The target is a polymerase nucleotidyl transferase domain-containing protein from Spirochaetota.

Target sequence: MDAFEKIRYNGIKIDKETITVIARKYGIKELSVFGSSIRDDFNENSDIDFLVVFDSSKEISLFDLLEIEQYFEDKLGRRVDLVEADGLVNPIRKKEILNTKMVLYVA

Starting nanobody, numbered sequentially along the chain: EVQLVESGGGLVQAGGSLRLFCAASGFTFGPYKDAWLRQAPGKRREWVALINRHGYILYADSVKDRFTISRDNAKNTVSLQMNSLKPEDTAIYFCARKQRPGTWLWGQGTQVTVSS

The two are predicted to dock like this:
């Protein structure tokens, strides 16, 4: 089951074209889902968690990250957290996320 | 009723330090997405620092390496340690907590004044 099929079971409806628009604007190289978005305990109170990798040639500001979050919140109607992979400092948590993530988009 | 209250502001000389605190009350337990913003006289409110539910932290370029956001979940507080303060850091500082998509709860703010 691919990532789009998995999150669709949880009621998360987004297509690759919608991701591609924002990915091109901000230089997203990879976008993945993790956490409750891909688990069976996902519910109406759950947030959507994205793991993002940006093109190394792009300088991404705090404002840029917040704009990307707002874009996805507008499309999905839920709170969205973006986590940059290189910003994860807890090695146990980082390994867990990287081992369980499901990839939605690769540039 | 949910509430955010900032404290710790004041007058400090350039090169000095201050620690701001944000006390949250009325919220259920859990990590939240919290941020610090500031507004200087005659300027738009700007984002300073953010900590999300996963502990991911990001800073505005103008404060990177000088300011540190931190969180104490047991006390339901968020702090901003501000070092090497400059006159351009003079502003009202607000903490904010994410409520709903596109919606943040704001505190009333605390004044920070950095004299040259």
């Amino acid at each position: 089951m691919d990532a789009f099929e998995k999150i669709r079971y949880n009621g998360i409806k987004i297509d690759k074209e919608t991701i591609t628009v924002i990915a091109r604007k901000y230089g997203i190289k990879e976008l993945s889902v993790f956490g409750s978005s891909i688990r069976d305990d996902f519910n109406e109170n759950s947030d959507i968690d994205f793991l993002v990798v940006f093109d190394s040639s792009k300088e991404i500001s705090l404002f840029d990250l917040l704009e990307i979050e707002q874009y996805f919140e507008d499309k999905l109607g839920r709170r969205v957290d973006l986590v940059e992979a290189d910003g994860l400092v807890n090695p146990i948590r980082k390994k867990e996320i990287l081992n369980t993530k499901m990839v939605l988009y690769v540039a | 009723e949910v509430q955010l209250v900032e404290s710790g502001g004041g007058l400090v000389q350039a090169g000095g330090s201050l620690r701001l605190f944000c006390a949250a009350s009325g919220f259920t337990f859990g990590p939240y997405k919290d941020a610090w913003l500031r507004q200087a006289p005659g300027k738009r409110r700007e984002w300073v620092a953010l900590i999300n539910r996963h502990g991911y932290i990001l800073y505005a370029d103008s404060v990177k390496d000088r300011f540190t956001i931190s969180r104490d979940n047991a006390k339901n507080t968020v702090s901003l340690q501000m070092n090497s303060l400059k006159p351009e850091d003079t502003a009202i500082y607000f903490c904010a907590r994410k409520q709903r998509p596109g919606t943040w709860l704001w505190g009333q703010g605390t004044q920070v004044t950095v004299s040259s």

Every structure and every gain or loss in binding described here is a computed prediction, unconfirmed by experiment.

Q: What does His54→Tyr do in the binder's CDR2?

A: It is predicted to be damaging, so the starting design remains the incumbent. His54 rests against target Phe34, Asp49, Asp81 and Val83 and hydrogen-bonds to Asp49 and Arg93. The mutant cannot be placed reliably; tyrosine may be too large to reproduce those bonds.

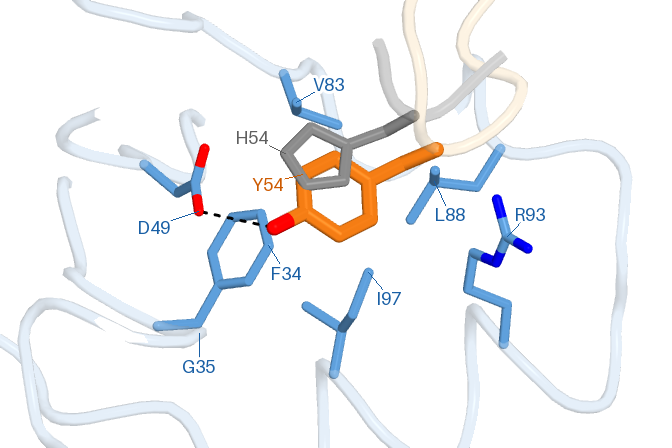
His54→Tyr, with the old side chain gray, the new one orange, and target residues including Phe34, Asp49 and Arg93 blue. Throughout, dashed lines are the polar contacts of just the one model drawn; some don't hold up in repeat predictions, and the text doesn't count them.

Q: How about Tyr59→Gln + Arg100→Tyr + Gly102→Gln, across CDR2 and CDR3?

A: This variant is expected to be a weaker binder. Binder Tyr59 and Arg100 only graze target Leu62 and Arg79, respectively, while the Gly102 backbone hydrogen-bonds to target Glu73. With three mutations and no dependable structure, none can be singled out.

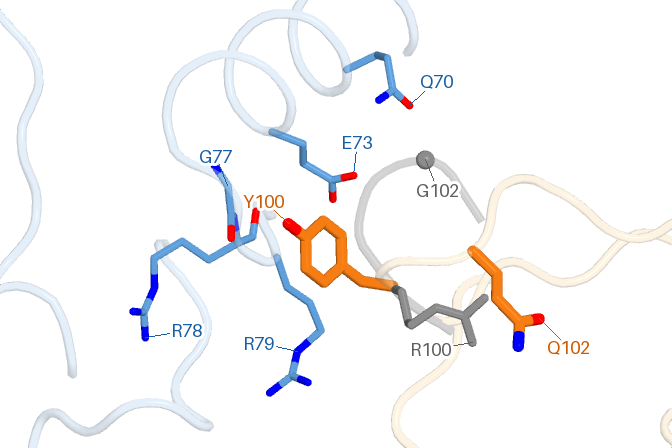
Arg100→Tyr + Gly102→Gln, with target Glu73, Arg78 and Arg79.

Q: What follows from Tyr56→Trp in CDR2?

A: Binding is predicted to be worse. Tyr56 lies against target Leu65, Val83, Glu84 and Gly87 and hydrogen-bonds to Glu84. Tryptophan adds bulk and lacks the hydroxyl, either of which could matter, though its placement is uncertain.

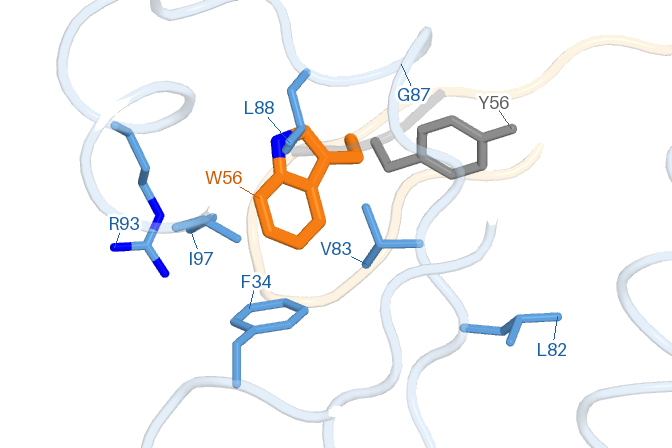
Tyr56→Trp, with target Phe34, Val83 and Gly87.

Q: And Tyr59→Trp, further along CDR2?

A: By the model, this design is far less likely to bind. Tyr59 only brushes target Leu62, and the mutant yields no trustworthy complex, so the contacts leave the large drop unexplained.

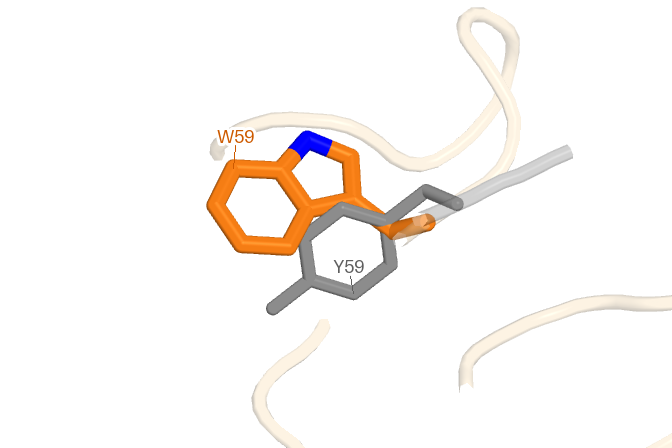
Tyr59→Trp, with no target residue close enough to draw.

Q: What happens with Gly55→Glu in CDR2?

A: It is predicted to be advantageous, and this design becomes the incumbent. Glycine has no lasting contact, whereas glutamate just reaches target loop residues Gly87 and Val89. That reach may help, although no salt bridge appears.

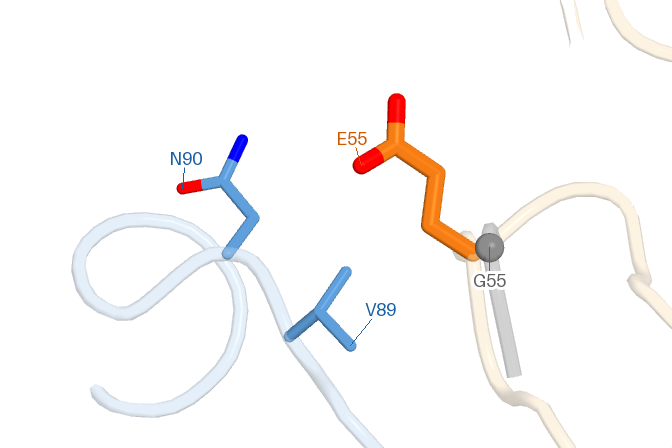
Gly55→Glu, with target Val89 and Asn90.

Q: With Glu55 in place, how does Arg53→Lys in CDR2 fare?

A: It is predicted to be tolerated, with no clear gain, so the incumbent keeps arginine. Arg53 forms salt bridges with target Asp47, Asp49 and Asp81. Lysine retains the first two, suggesting that a positive charge can serve this acidic patch without the third.

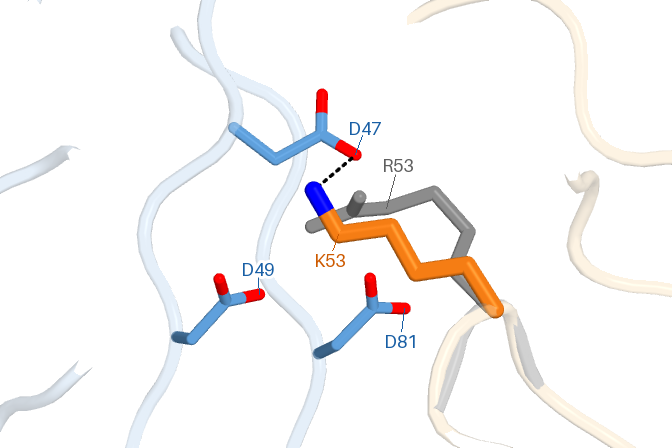
Arg53→Lys, with target Asp47, Asp49 and Asp81.

Q: What does Gly102→Thr do in CDR3?

A: The mutant is predicted to bind worse. Threonine leans on target Glu73 and Arg78 but gives up glycine's backbone hydrogen bond to Glu73. Binder Gln99 and Pro101 lose contacts while Lys98 and Arg100 gain others, so the added side chain seems to push the loop into a poorer fit.

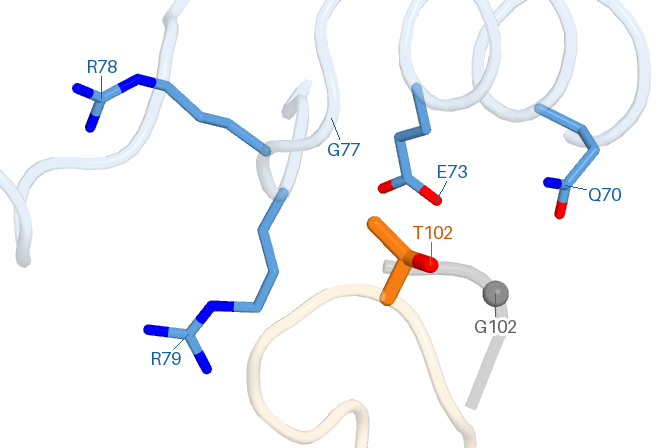
Gly102→Thr, with target Glu73, Arg78 and Arg79.

Q: What comes of Leu50→Phe in CDR2?

A: A much weaker binder is expected. In the incumbent, Leu50 meets target Leu62. Phenylalanine also reaches Leu66, and binder Lys33 gains a salt bridge to target Glu73, but binder Gln99 loses its backbone bond to target Arg79. The ring may displace the binder along this hydrophobic helix.

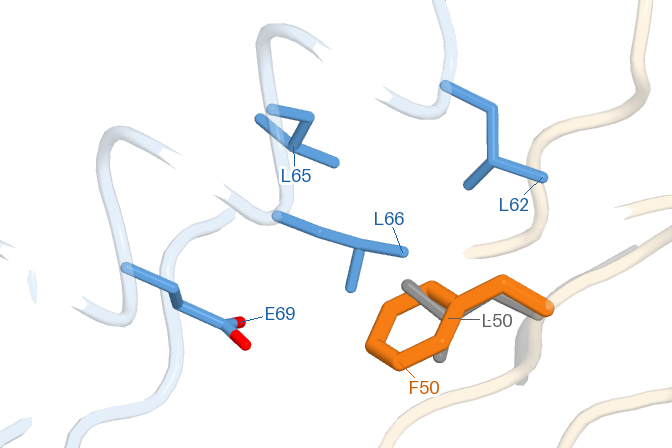
Leu50→Phe, with target Leu62, Leu65 and Leu66.

Q: How does Lys98→Arg in CDR3 compare?

A: It is predicted to be damaging. Both side chains form a salt bridge with target Glu73, so the contacts do not explain the difference. Keeping the charge is evidently not enough here.

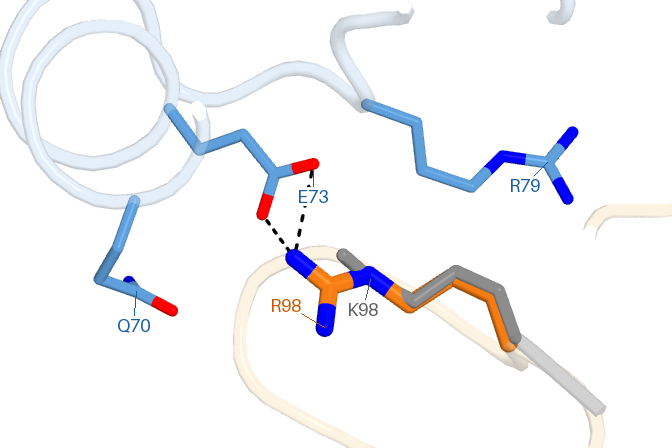
Lys98→Arg, with target Gln70, Glu73 and Arg79.

Q: What about Lys33→Ser + Ile57→Ser + Pro101→Glu, one in each CDR?

A: Together they are predicted to be severely damaging. Lys33 pairs with the charges of target Glu69 and Asp81 and hydrogen-bonds to the Val80 backbone; serine offers only a hydrogen bond to Asp81. Binder position 57 loses a faint touch on target Gly87, and Glu101 abandons proline's packing against target Glu73, Arg78 and Arg79. The binder's Gly102 backbone bond also goes. Any of these losses could contribute.

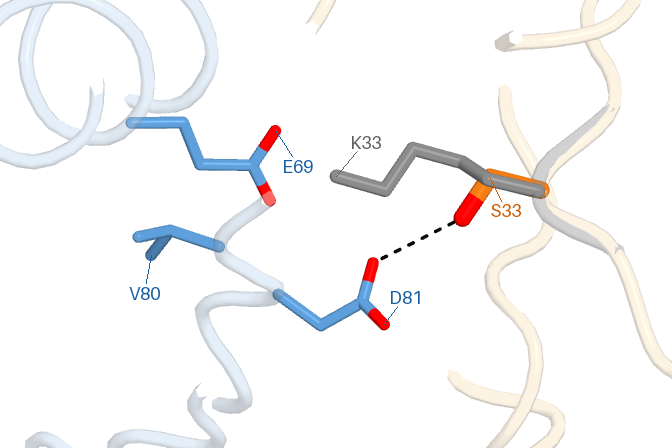
Lys33→Ser, with target Glu69, Val80 and Asp81.

Q: What does Lys33→His do alone in CDR1?

A: The model makes binding far less likely. No reliable arrangement emerges, but histidine, shorter and mostly uncharged, probably cannot replace lysine's salt bridges to target Glu69 and Asp81. Serine shares those shortcomings.

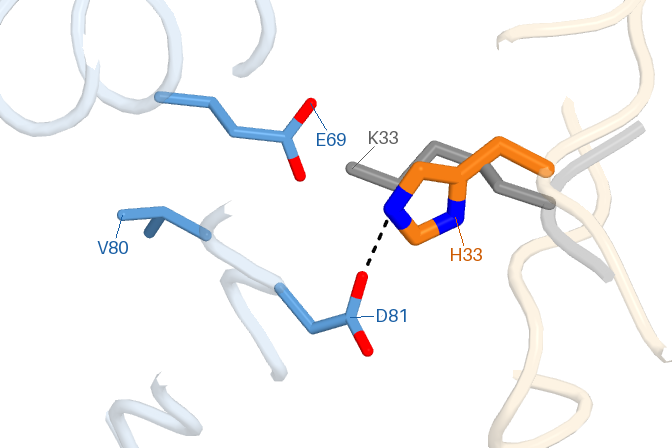
Lys33→His, with target Glu69, Val80 and Asp81.

Q: What is the effect of Leu58→Ile in CDR2?

A: The design is expected to be a stronger binder, and Ile58 joins Glu55 in the incumbent. Both isomers nestle against target Leu62 and Leu65. Isoleucine's branching may suit that nonpolar surface, though the unchanged partners cannot establish why.

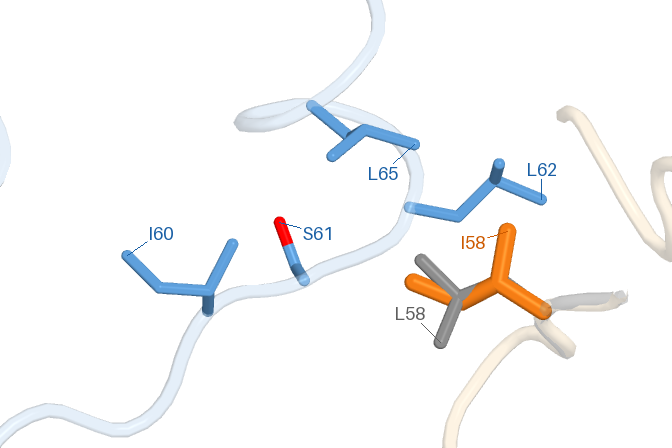
Leu58→Ile, with target Leu62 and Leu65.

Q: How does Ile57→Phe + Arg100→Ser + Pro101→Tyr fare, spanning CDR2 and CDR3?

A: It is predicted to bind far worse. The incumbent's Ile57 shares a backbone hydrogen bond with target Gly87, whereas phenylalanine merely skims Val89. Ser100, like arginine, grazes target Arg79, and Tyr101 keeps proline's partners while adding target Gly77. The lost bond is a plausible cause, but this round does not isolate it.

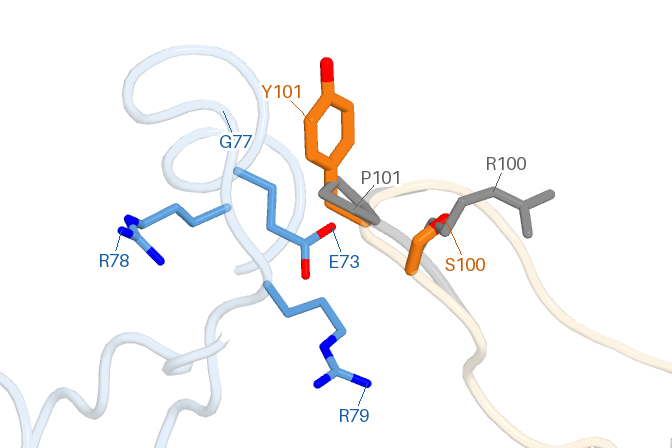
Arg100→Ser + Pro101→Tyr, with target Glu73, Gly77, Arg78 and Arg79.

Q: What happens with Glu55→Val in CDR2?

A: Weaker binding is expected, so glutamate stays. It lightly touches the target loop from Gly87 to Asn90, while valine reaches only Gly87. Glycine also falls short of glutamate, which suggests that length or polarity helps here.

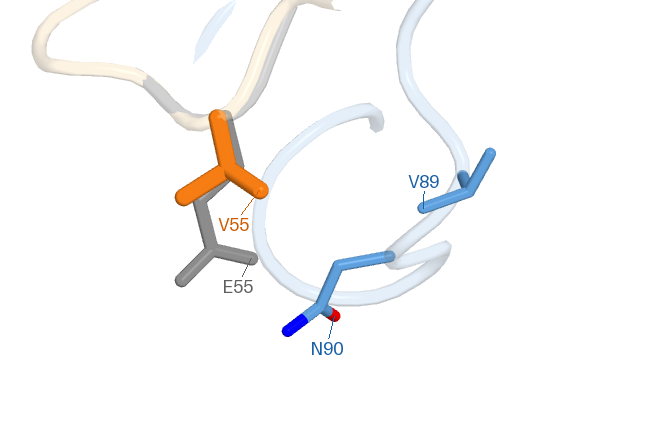
Glu55→Val, with target Val89 and Asn90.

Q: What about Asp34→Thr + Arg53→Lys + Arg100→Ser, across all three CDRs?

A: The combination is predicted to bind better, and all three enter the incumbent. Binder position 34 has no stable contact either way, and position 100 still just brushes target Arg79. Lys53 keeps salt bridges to target Asp47 and Asp49 but lets go of Asp81. Since lysine alone made little difference earlier, the other mutations may matter, but the contacts do not account for the gain.

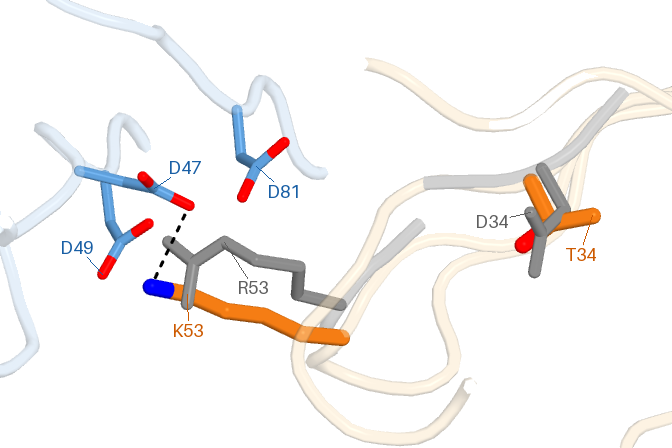
Asp34→Thr + Arg53→Lys, with target Asp47, Asp49 and Asp81.

Q: What does Thr103→Ser do in CDR3?

A: It is predicted to be tolerated, without displacing the incumbent. Neither residue holds a target contact, so the missing methyl group probably matters little.

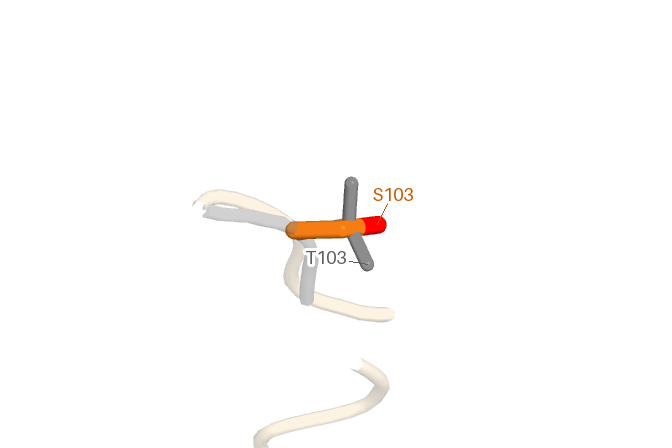
Thr103→Ser, with no target residue near enough to show.

Q: And Phe29→Leu in CDR1?

A: Predicted binding is about the same, and phenylalanine stays. Neither the ring nor its smaller hydrophobic replacement steadily engages the target.

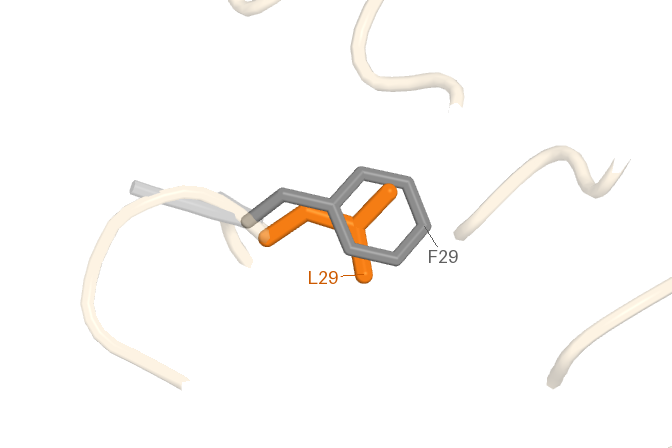
Phe29→Leu, with no target residue within drawing range.

Q: What follows from Gly30→Arg in CDR1?

A: By the model, the design is about as likely to bind, so the incumbent stands. Glycine has no regular target partner, and the added positive charge finds none either.

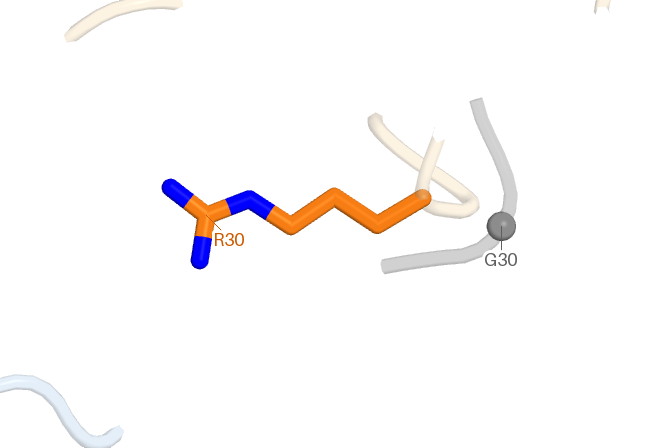
Gly30→Arg, with no target residue close enough to appear.

Q: How does Asn52→Ile in CDR2 fare?

A: It is predicted to be strongly damaging. Asn52 hydrogen-bonds to the backbone of Leu82 in a target strand. Isoleucine touches target Asp81, but its side chain cannot make that bond. Binder Lys53 also loses packing on target Asp47, and binder His54 loses target Val83 and Arg93, so asparagine may position the whole loop.

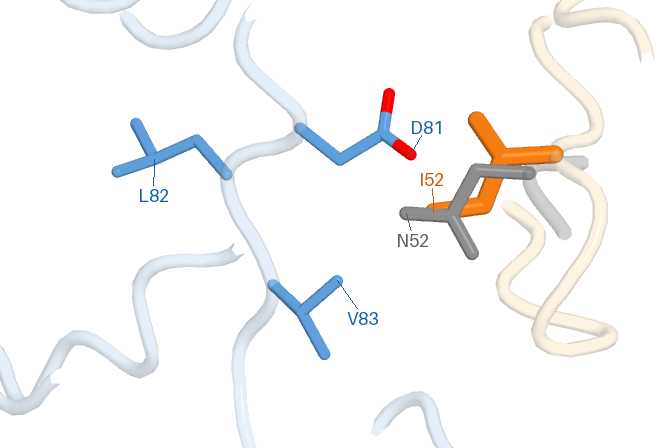
Asn52→Ile, with target Asp81, Leu82 and Val83.

The best design carries Asp34→Thr + Arg53→Lys + Gly55→Glu + Leu58→Ile + Arg100→Ser. It is expected to be a much stronger binder than the start, and its interface is modelled with confidence.

Final sequence: EVQLVESGGGLVQAGGSLRLFCAASGFTFGPYKTAWLRQAPGKRREWVALINKHEYIIYADSVKDRFTISRDNAKNTVSLQMNSLKPEDTAIYFCARKQSPGTWLWGQGTQVTVSS

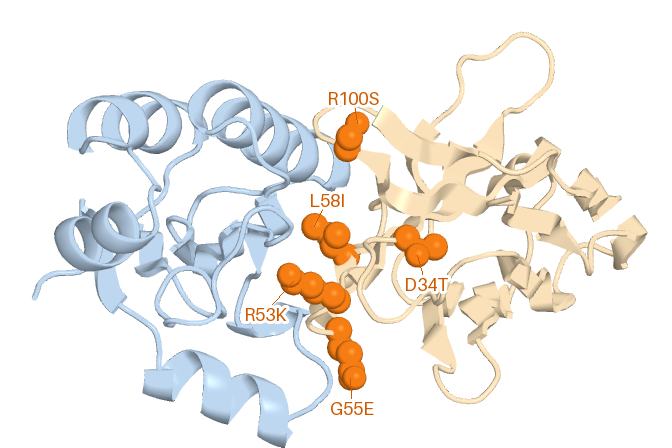
The final complex, with the target pale blue, the binder pale orange and the mutated side chains as orange spheres.

Against this target, the predictions favor positive charges placed at its acidic residues: binder Lys33 facing target Glu69 and Asp81, lysine or arginine at 53 facing Asp47 and Asp49, and lysine at 98 facing Glu73. They favor covering target Leu62, Leu65 and Leu66 with the binder's hydrophobic Leu50, Ile58 and framework Trp47.

In the binder's CDR2, they favor the hydrogen-bonding side chains of Asn52, His54 and Tyr56, glutamate at 55, and Ile57 with its backbone bonded to target Gly87. In CDR3, the preferred design keeps Pro101 for packing and Gly102 for its backbone bond. Binder positions 29, 30 and 103 accept the mutations tried.

The predictions argue against larger aromatic rings at binder positions 50, 54, 56 and 59, shorter uncharged residues at 33, branched nonpolar ones at 52 and 55, arginine at 98, and added bulk at 102.